# Nanobody mutations against a Phycicoccus Fur family regulator

The target was a Fur family ferric uptake transcriptional regulator from Phycicoccus, possibly a single domain of it.

Target sequence: MNPAVGYLTHLADQEGVTPIHNHEPSFWLRARLVDLHSRWNTGRMLTCRHVLTQPGGVFITALWLPEVMVCTSCAVDALRLPAAADLTCDRCSAPDPKTRAVAVDEQGVIVTFGLCPDCYRREMPA

Starting nanobody, numbered sequentially along the chain: QVQLVESGGGLVQAGGSLRLSCAASGIISSIILMGWYRQAPGKERELVAGIEIGDGGTYYADSVKGRFTISRDNAKNTVYLQMNSLKPEDTAVYYCAALDTAGRPQLYWGQGTQVTVSS

Predicted starting complex, target first:
Amino acid sequence: MNPAVGYLTHLADQEGVTPIHNHEPSFWLRARLVDLHSRWNTGRMLTCRHVLTQPGGVFITALWLPEVMVCTSCAVDALRLPAAADLTCDRCSAPDPKTRAVAVDEQGVIVTFGLCPDCYRREMPA
Amino acid sequence: QVQLVESGGGLVQAGGSLRLSCAASGIISSIILMGWYRQAPGKERELVAGIEIGDGGTYYADSVKGRFTISRDNAKNTVYLQMNSLKPEDTAVYYCAALDTAGRPQLYWGQGTQVTVSS
């Protein structure tokens, strides 16, 4: 069982964060994930200590705060989930009152971000 | 509002030591993480060390492990970076950072303090 998928279900049920279960991310999302992997591989992040003490754990970052990575128990407070409160789309940068918080699982790291309805459709085609 | 003020930078010979200080002020009750980053000319800013405000857990970049120590004085709301066995490659502007969670989480930065290590 993938524990990150289990935590995505928790985020949907308890925090209002919509999971994206898509193996074929858009070009835009792939580019953002490549940038995150570069940070992860070079240690360019501020973390909670639990990231070091839980090497097989589920960790969380946000596209709007890629300098920070935390464990699941720190994430609600550290990232103030659900993270769409500023109502600005992370893909197109437009303010939109219907912007929603979404999340993907990237190899055991959950990546959360906000999408307006138009960008949401582009990232989650039917 | 969080203000971070760094001090303690300067010019030092290789093998020497410096102690950087970062004093936090303003509305600081919601800060949960602090750390030090550095940036050499023409390079991206990189993490050096981090500390959890609650339980004091610490984290270091591989390049400084064993030479640098991050610590905190709760009474003064100040985080320190003790830098020993300095090398010319440690030359950079050092920035203090704090993750504040009072509103939407954001990382605050100080103005930076220059550290120059001469051979």
């Amino acid at each position: 069982m993938n524990p990150a998928v289990g935590y995505l279900t928790h985020l949907a049920d308890q925090e209002g964060v919509t999971p994206i279960h898509n193996h074929e991310p858009s070009f835009w999302l792939r580019a953002r994930l490549v940038d995150l992997h570069s940070r992860w591989n070079t240690g360019r992040m501020l973390t909670c200590r639990h990231v070091l003490t839980q090497p097989g754990g589920v960790f969380i970052t946000a596209l709007w705060l890629p300098e920070v990575m935390v464990c699941t128990s720190c994430a609600v407070d550290a990232l103030r989930l659900p993270a769409a409160a500023d109502l600005t789309c992370d893909r197109c940068s437009a303010p939109d009152p219907k912007t929603r918080a979404v999340a993907v699982d990237e190899q055991g790291v959950i990546v959360t971000f906000g999408l307006c309805p138009d960008c949401y459709r582009r990232e989650m085609p039917a | 509002q969080v203000q971070l003020v760094e001090s303690g930078g300067g010019l030092v010979q290789a093998g020497g030591s410096l102690r950087l200080s970062c004093a936090a002020s303003g509305i600081i009750s919601s800060i949960i993480l602090m750390g030090w980053y550095r940036q050499a000319p023409g390079k991206e800013r990189e993490l050096v060390a981090g500390i959890e405000i609650g339980d004091g857990g610490t984290y270091y970049a591989d390049s400084v492990k064993g030479r640098f120590t991050i610590s905190r004085d709760n009474a003064k709301n100040t985080v320190y970076l003790q830098m020993n066995s300095l090398k010319p490659e440690d030359t950079a502007v050092y920035y203090c950072a704090a993750l504040d969670t009072a509103g939407r989480p954001q990382l605050y930065w100080g103005q930076g303090t220059q550290v120059t290590v001469s051979s």

All structures and changes in binding were computed, and none was confirmed by measurement.

## CDR1 and CDR2

In the first trial, p.Gly50Ser was predicted to render the binder less potent at binding the target. This CDR2 glycine had made no stable contact, yet the serine variant could not be placed reliably. The site may have lacked room for a side chain. The starting design remained the incumbent, the best design so far.

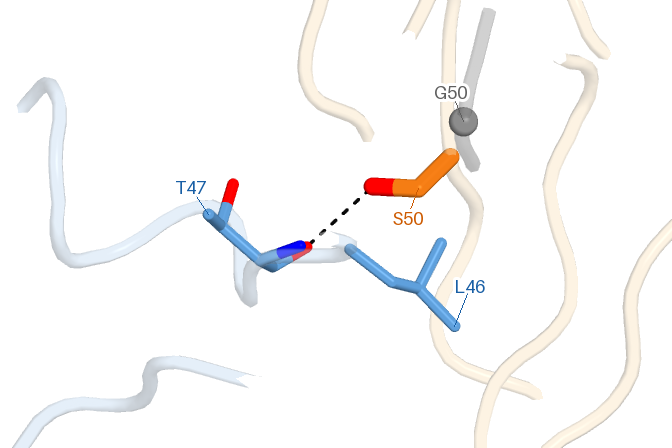
Binder p.Gly50Ser beside target Leu46 and Thr47, with the old side chain gray, the new one orange and target residues blue. Each close-up shows one of several predicted models, with close polar atoms joined by dashes; only those that persist from model to model count as bonds in the text.

Within the binder, p.Ile28Thr, p.Leu33Ile and p.Thr58Ala together increased the predicted affinity, and all were retained. In CDR1, Ile33 kept the leucine's contact with target Leu46 and added Cys48, while position 28 had no lasting contact in either form. In CDR2, Ala58 gave up a marginal contact with target Arg49. Better nonpolar packing at position 33 was plausible, but no mutation was tested alone.

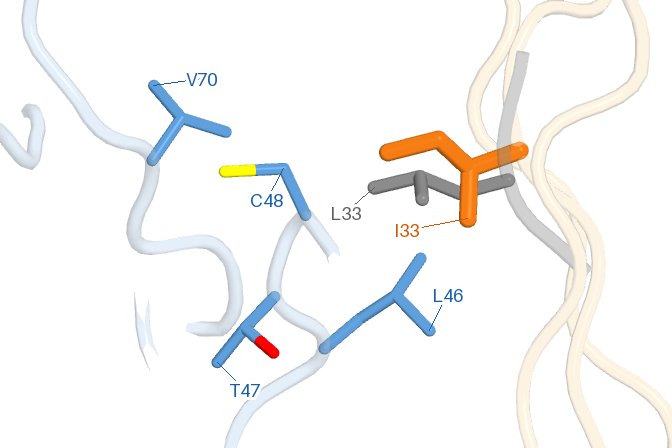
Binder p.Leu33Ile with target Leu46, Thr47, Cys48 and Val70.

The CDR2 mutation p.Tyr59Asp likely made a tighter binder in the model, and it joined the incumbent. The tyrosine had lain against target Thr47, Cys48, Arg49 and Leu52, hydrogen bonding to the Thr47 backbone. Aspartate kept the Arg49 and Leu52 contacts and formed a salt bridge with Arg49, suggesting that charge pairing outweighed aromatic bulk on this helix.

The surroundings also shifted. Binder Tyr37 left target Met45 and moved its hydrogen bond from the backbone of Leu46 to that of Thr47. Binder Ile32 reached target Asp77, binder Ile33 lost target Leu46, and binder Arg45 approached the like-charged target Arg44.

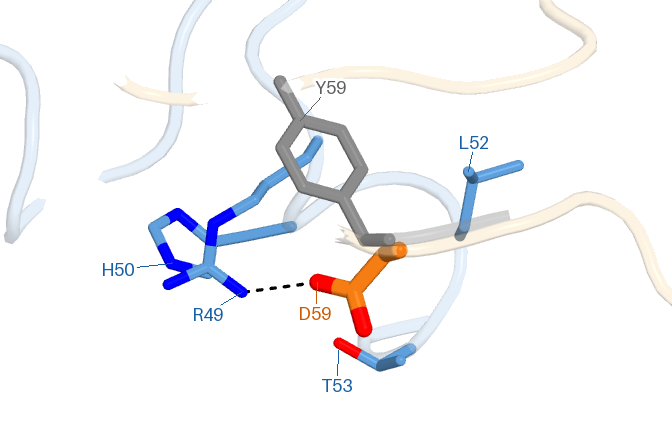
Binder p.Tyr59Asp with target Arg49, His50, Leu52 and Thr53, the old binder superposed on the new pose.

## CDR3 and the neighbouring loops

Compared with the incumbent, p.Pro105Asp produced much looser predicted binding and was discarded. The CDR3 proline had nestled against target Trp64, Ala78, Leu79 and Arg80, whereas the variant had no dependable binding mode. A carboxylate probably suited this largely nonpolar site poorly, and the loop may also have needed proline's rigidity.

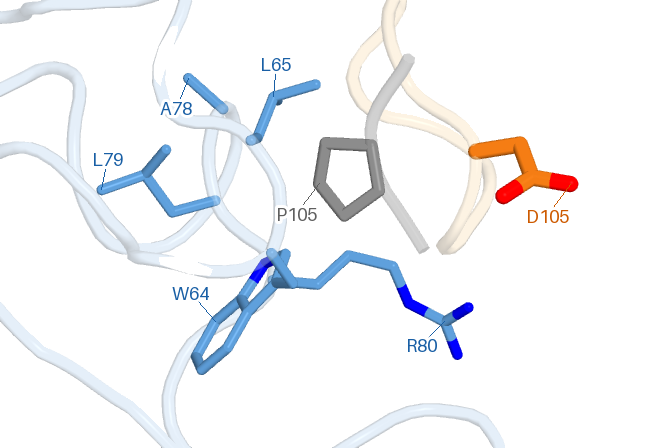
Binder p.Pro105Asp with target Trp64, Leu65, Ala78, Leu79 and Arg80.

According to the prediction, p.Ile32Phe, p.Gly57Ser and p.Gly103Asn together made the binder far worse at holding the target, and none was kept. Ile32 in CDR1 had touched target Asp77 and Ala78. Gly57 in CDR2 and Gly103 in CDR3 had hydrogen bonded through their backbones to target Arg49 and Arg80, respectively. No trustworthy complex emerged. Crowding or lost glycine flexibility could have been responsible, but the effects were inseparable.

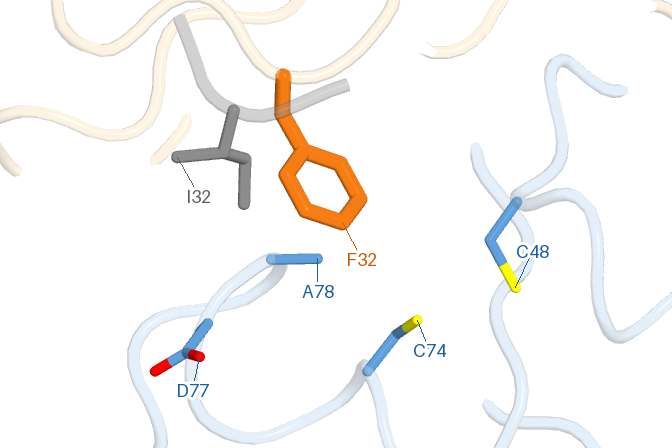
Binder p.Ile32Phe with target Cys48, Cys74, Asp77 and Ala78.

In the next trial, p.Ala98Phe rendered the modelled binder far less potent and was rejected. The alanine, at the base of CDR3, had grazed target Leu46, while phenylalanine made no persistent contact. Binder Leu99 lost Leu46 as binder Ile33 regained it. The ring may have disturbed the loop, although these modest shifts did not explain so large a loss.

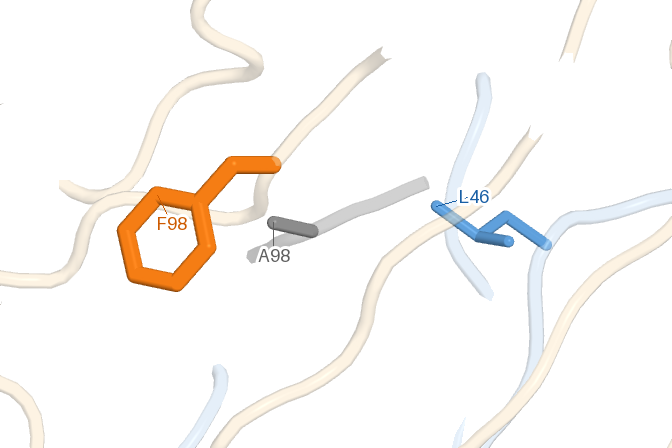
Binder p.Ala98Phe beside target Leu46.

The CDR2 change p.Glu52Tyr greatly decreased the computed affinity, leaving the incumbent in place. Glutamate had rested against target Arg49, and with tyrosine the binder's position became uncertain. As at position 59, an acid appeared to suit this arginine better than an aromatic ring did.

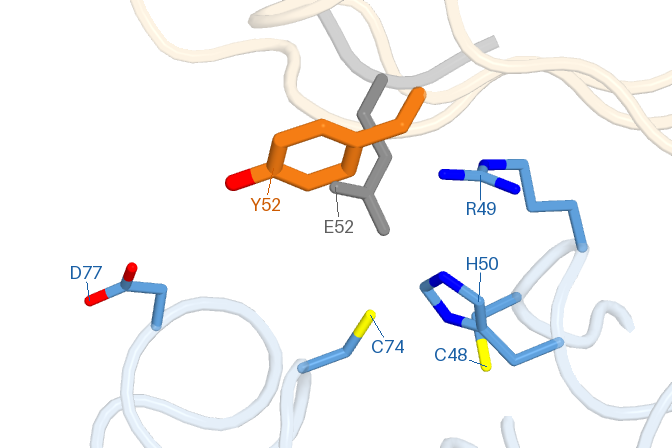
Binder p.Glu52Tyr with target Cys48, Arg49, His50, Cys74 and Asp77.

## Along CDR3

Relative to the incumbent, p.Arg104Lys likely made a looser binder in the model and was not adopted. Arginine had packed against target Trp64 and Asp86, formed salt bridges with Asp86 and Asp90, and hydrogen bonded to the Ala83 backbone. Lysine preserved only the Trp64 and Asp86 interactions. Its single amino group presumably could not serve as many partners as the broad guanidinium group.

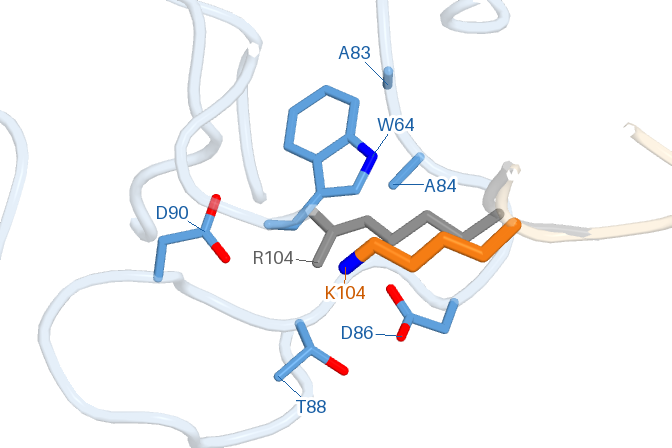
Binder p.Arg104Lys with target Trp64, Ala83, Asp86 and Asp90.

The mutation p.Thr101Asp produced looser computed binding, so threonine stayed. Aspartate retained the backbone hydrogen bond to target Arg80 but lost threonine's packing against Ala78 and Arg80, and it formed no salt bridge. Elsewhere, binder Asp59 reached target Thr53, and binder Ile32 left target Asp77. Close packing seemed to matter more here than a negative charge.

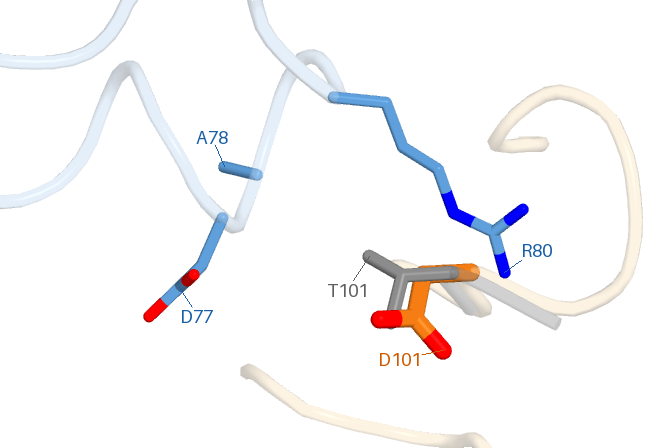
Binder p.Thr101Asp with target Asp77, Ala78 and Arg80.

The prediction for p.Gly57Val, p.Pro105Leu and p.Leu107Trp together was a binder far worse at holding the target, and the set was dropped. The mutations enlarged the glycine bonded to target Arg49, the proline beside target Trp64, and a leucine touching target Leu46, Glu67 and Val68. The variant could not be positioned with confidence. Any of the three might have overfilled its site or distorted a loop.

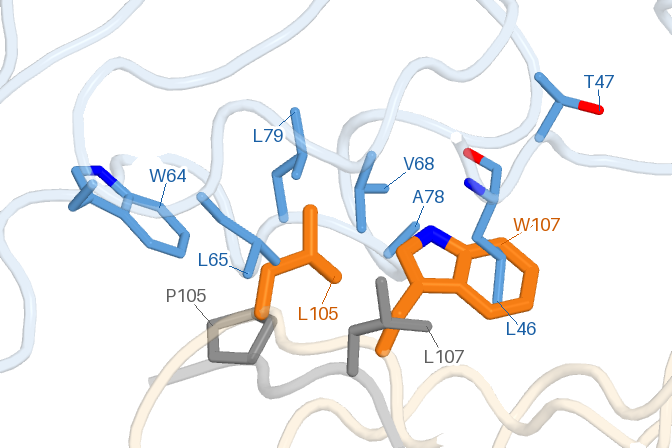
Binder p.Pro105Leu and p.Leu107Trp, superposed on the earlier design's pose, with target Leu46, Trp64, Val68 and Leu79.

On its own, p.Leu107Glu was predicted to render the binder less potent, and leucine was kept. Glutamate still touched target Leu46 and Glu67, but it lost Val68 and placed its negative charge near that of Glu67. Repulsion and poorer nonpolar packing were the probable costs. Binder Thr101 also stopped packing against the target, and binder Arg104 lost its bond to target Ala83. New contacts from binder Tyr37, Asp55 and Asp59 to target Thr47, Arg49 and Thr53, respectively, evidently did not compensate.

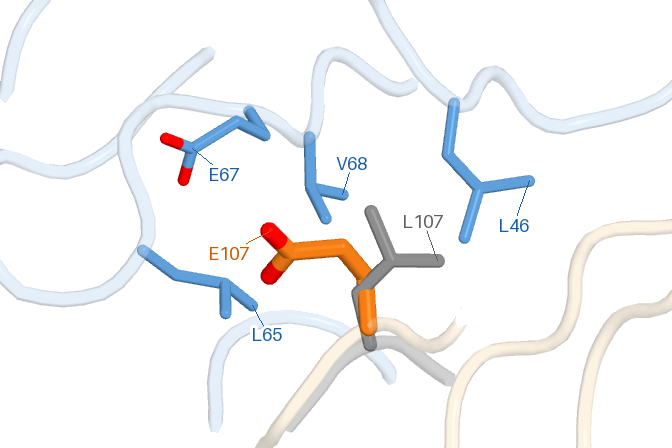
Binder p.Leu107Glu with target Leu46, Leu65, Glu67 and Val68.

## CDR1 and CDR3

Within the binder, p.Ile33Val sharply decreased the predicted affinity and was not carried forward. Isoleucine had packed against target Cys48, and the valine variant yielded no credible complex. Since leucine had also supported a defined interface, valine may simply have been too short.

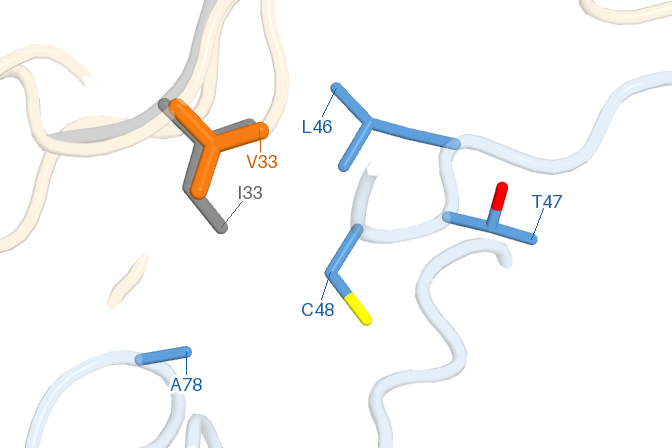
Binder p.Ile33Val with target Leu46, Thr47, Cys48 and Ala78.

The CDR1 mutation p.Ser30Gly likely gave a tighter binder in the prediction, and the variant became the incumbent. Neither residue made a sustained contact with the target. Binder Asp59 gained target Thr53 and binder Trp109 gained target Arg44, while binder Arg104 lost its hydrogen bond to target Ala83. Glycine may have let the loop settle differently, but the contacts offered no direct explanation.

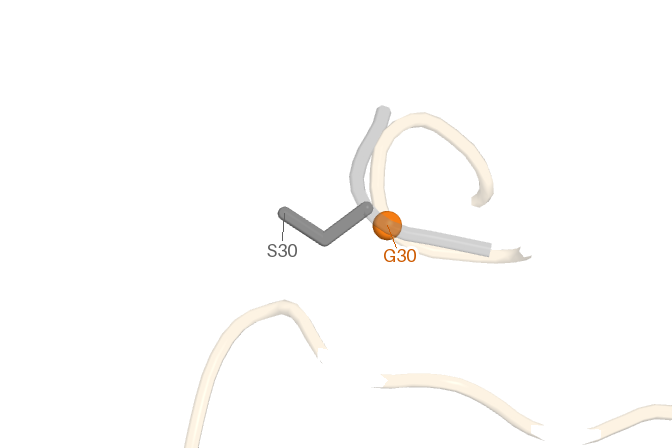
Binder p.Ser30Gly, with no target residue close enough to be drawn.

Against this incumbent, p.Thr101Gln produced looser modelled binding and was set aside. Glutamine kept the backbone bond to target Arg80 and added a hydrogen bond to the Asp77 backbone, but it no longer packed against Ala78 or Arg80. Binder Trp109 also lost target Arg44 and Met45. As with aspartate, a polar group seemed a poor exchange for threonine's compact fit.

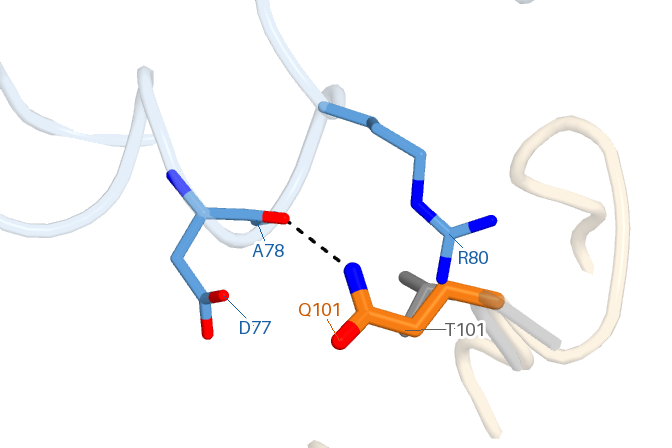
Binder p.Thr101Gln with target Asp77, Ala78 and Arg80.

According to the prediction, p.Met34Ser, p.Gly103Gln and p.Leu107Tyr together made the binder much worse at holding the target, and the incumbent stood. Met34 had made no regular target contact, Gly103 had only brushed target Arg80, and Leu107 had lain against target Leu46, Glu67 and Val68. The variant's placement was unreliable. A weakened nanobody core or a crowded CDR3 was conceivable, but no single mutation could be blamed.

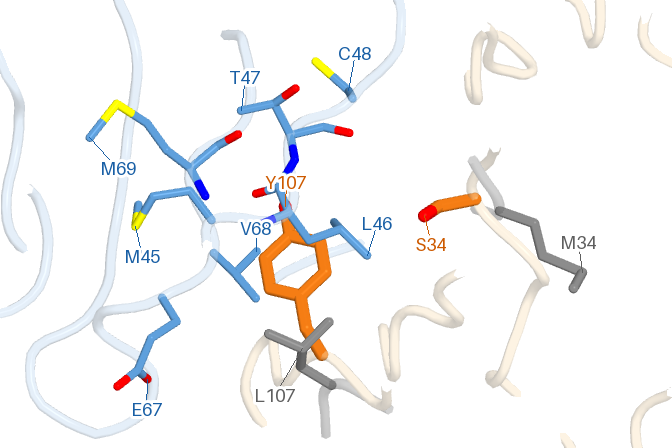
Binder p.Leu107Tyr and p.Met34Ser, superposed on the earlier design's pose, with target Met45, Leu46, Glu67 and Val68.

## The interface as a whole

The best design carried p.Ile28Thr, p.Ser30Gly, p.Leu33Ile, p.Thr58Ala and p.Tyr59Asp. It was predicted to bind far better than the starting design, with moderate confidence in its interface.

Final sequence: QVQLVESGGGLVQAGGSLRLSCAASGITSGIIIMGWYRQAPGKERELVAGIEIGDGGADYADSVKGRFTISRDNAKNTVYLQMNSLKPEDTAVYYCAALDTAGRPQLYWGQGTQVTVSS

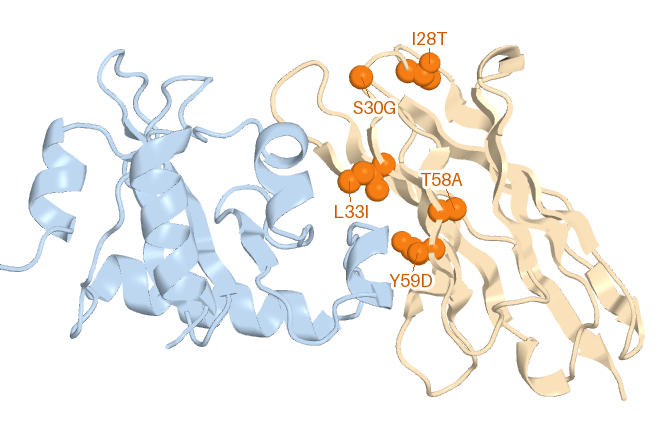
The final complex, with the target pale blue, the binder pale orange and side chains differing from the start as orange spheres.

The predictions favored complementary charges at two sites: binder Glu52 and Asp59 against target Arg49, and binder Arg104, in preference to lysine, against target Asp86. They also favored closely fitting, mostly nonpolar side chains. Binder Ile32 and Ile33 met target Ala78 and Cys48, binder Leu99 and Leu107 covered target Leu46 and Val68, and binder Pro105 lay against target Trp64 and Leu79. Compact binder Thr101 suited target Ala78 and Arg80. In the framework, Tyr37, Leu47 and Trp109 added contacts with target Thr47, Leu52 and the Arg44–Met45 pair, respectively.

In the binder, the predictions disfavored acids at positions 101, 105 and 107, glutamine at 101, aromatic rings at 52, 59 and 98, valine at 33, and serine in place of Gly50. Keeping Gly57 and Gly103 also appeared prudent, although they were changed only alongside other mutations.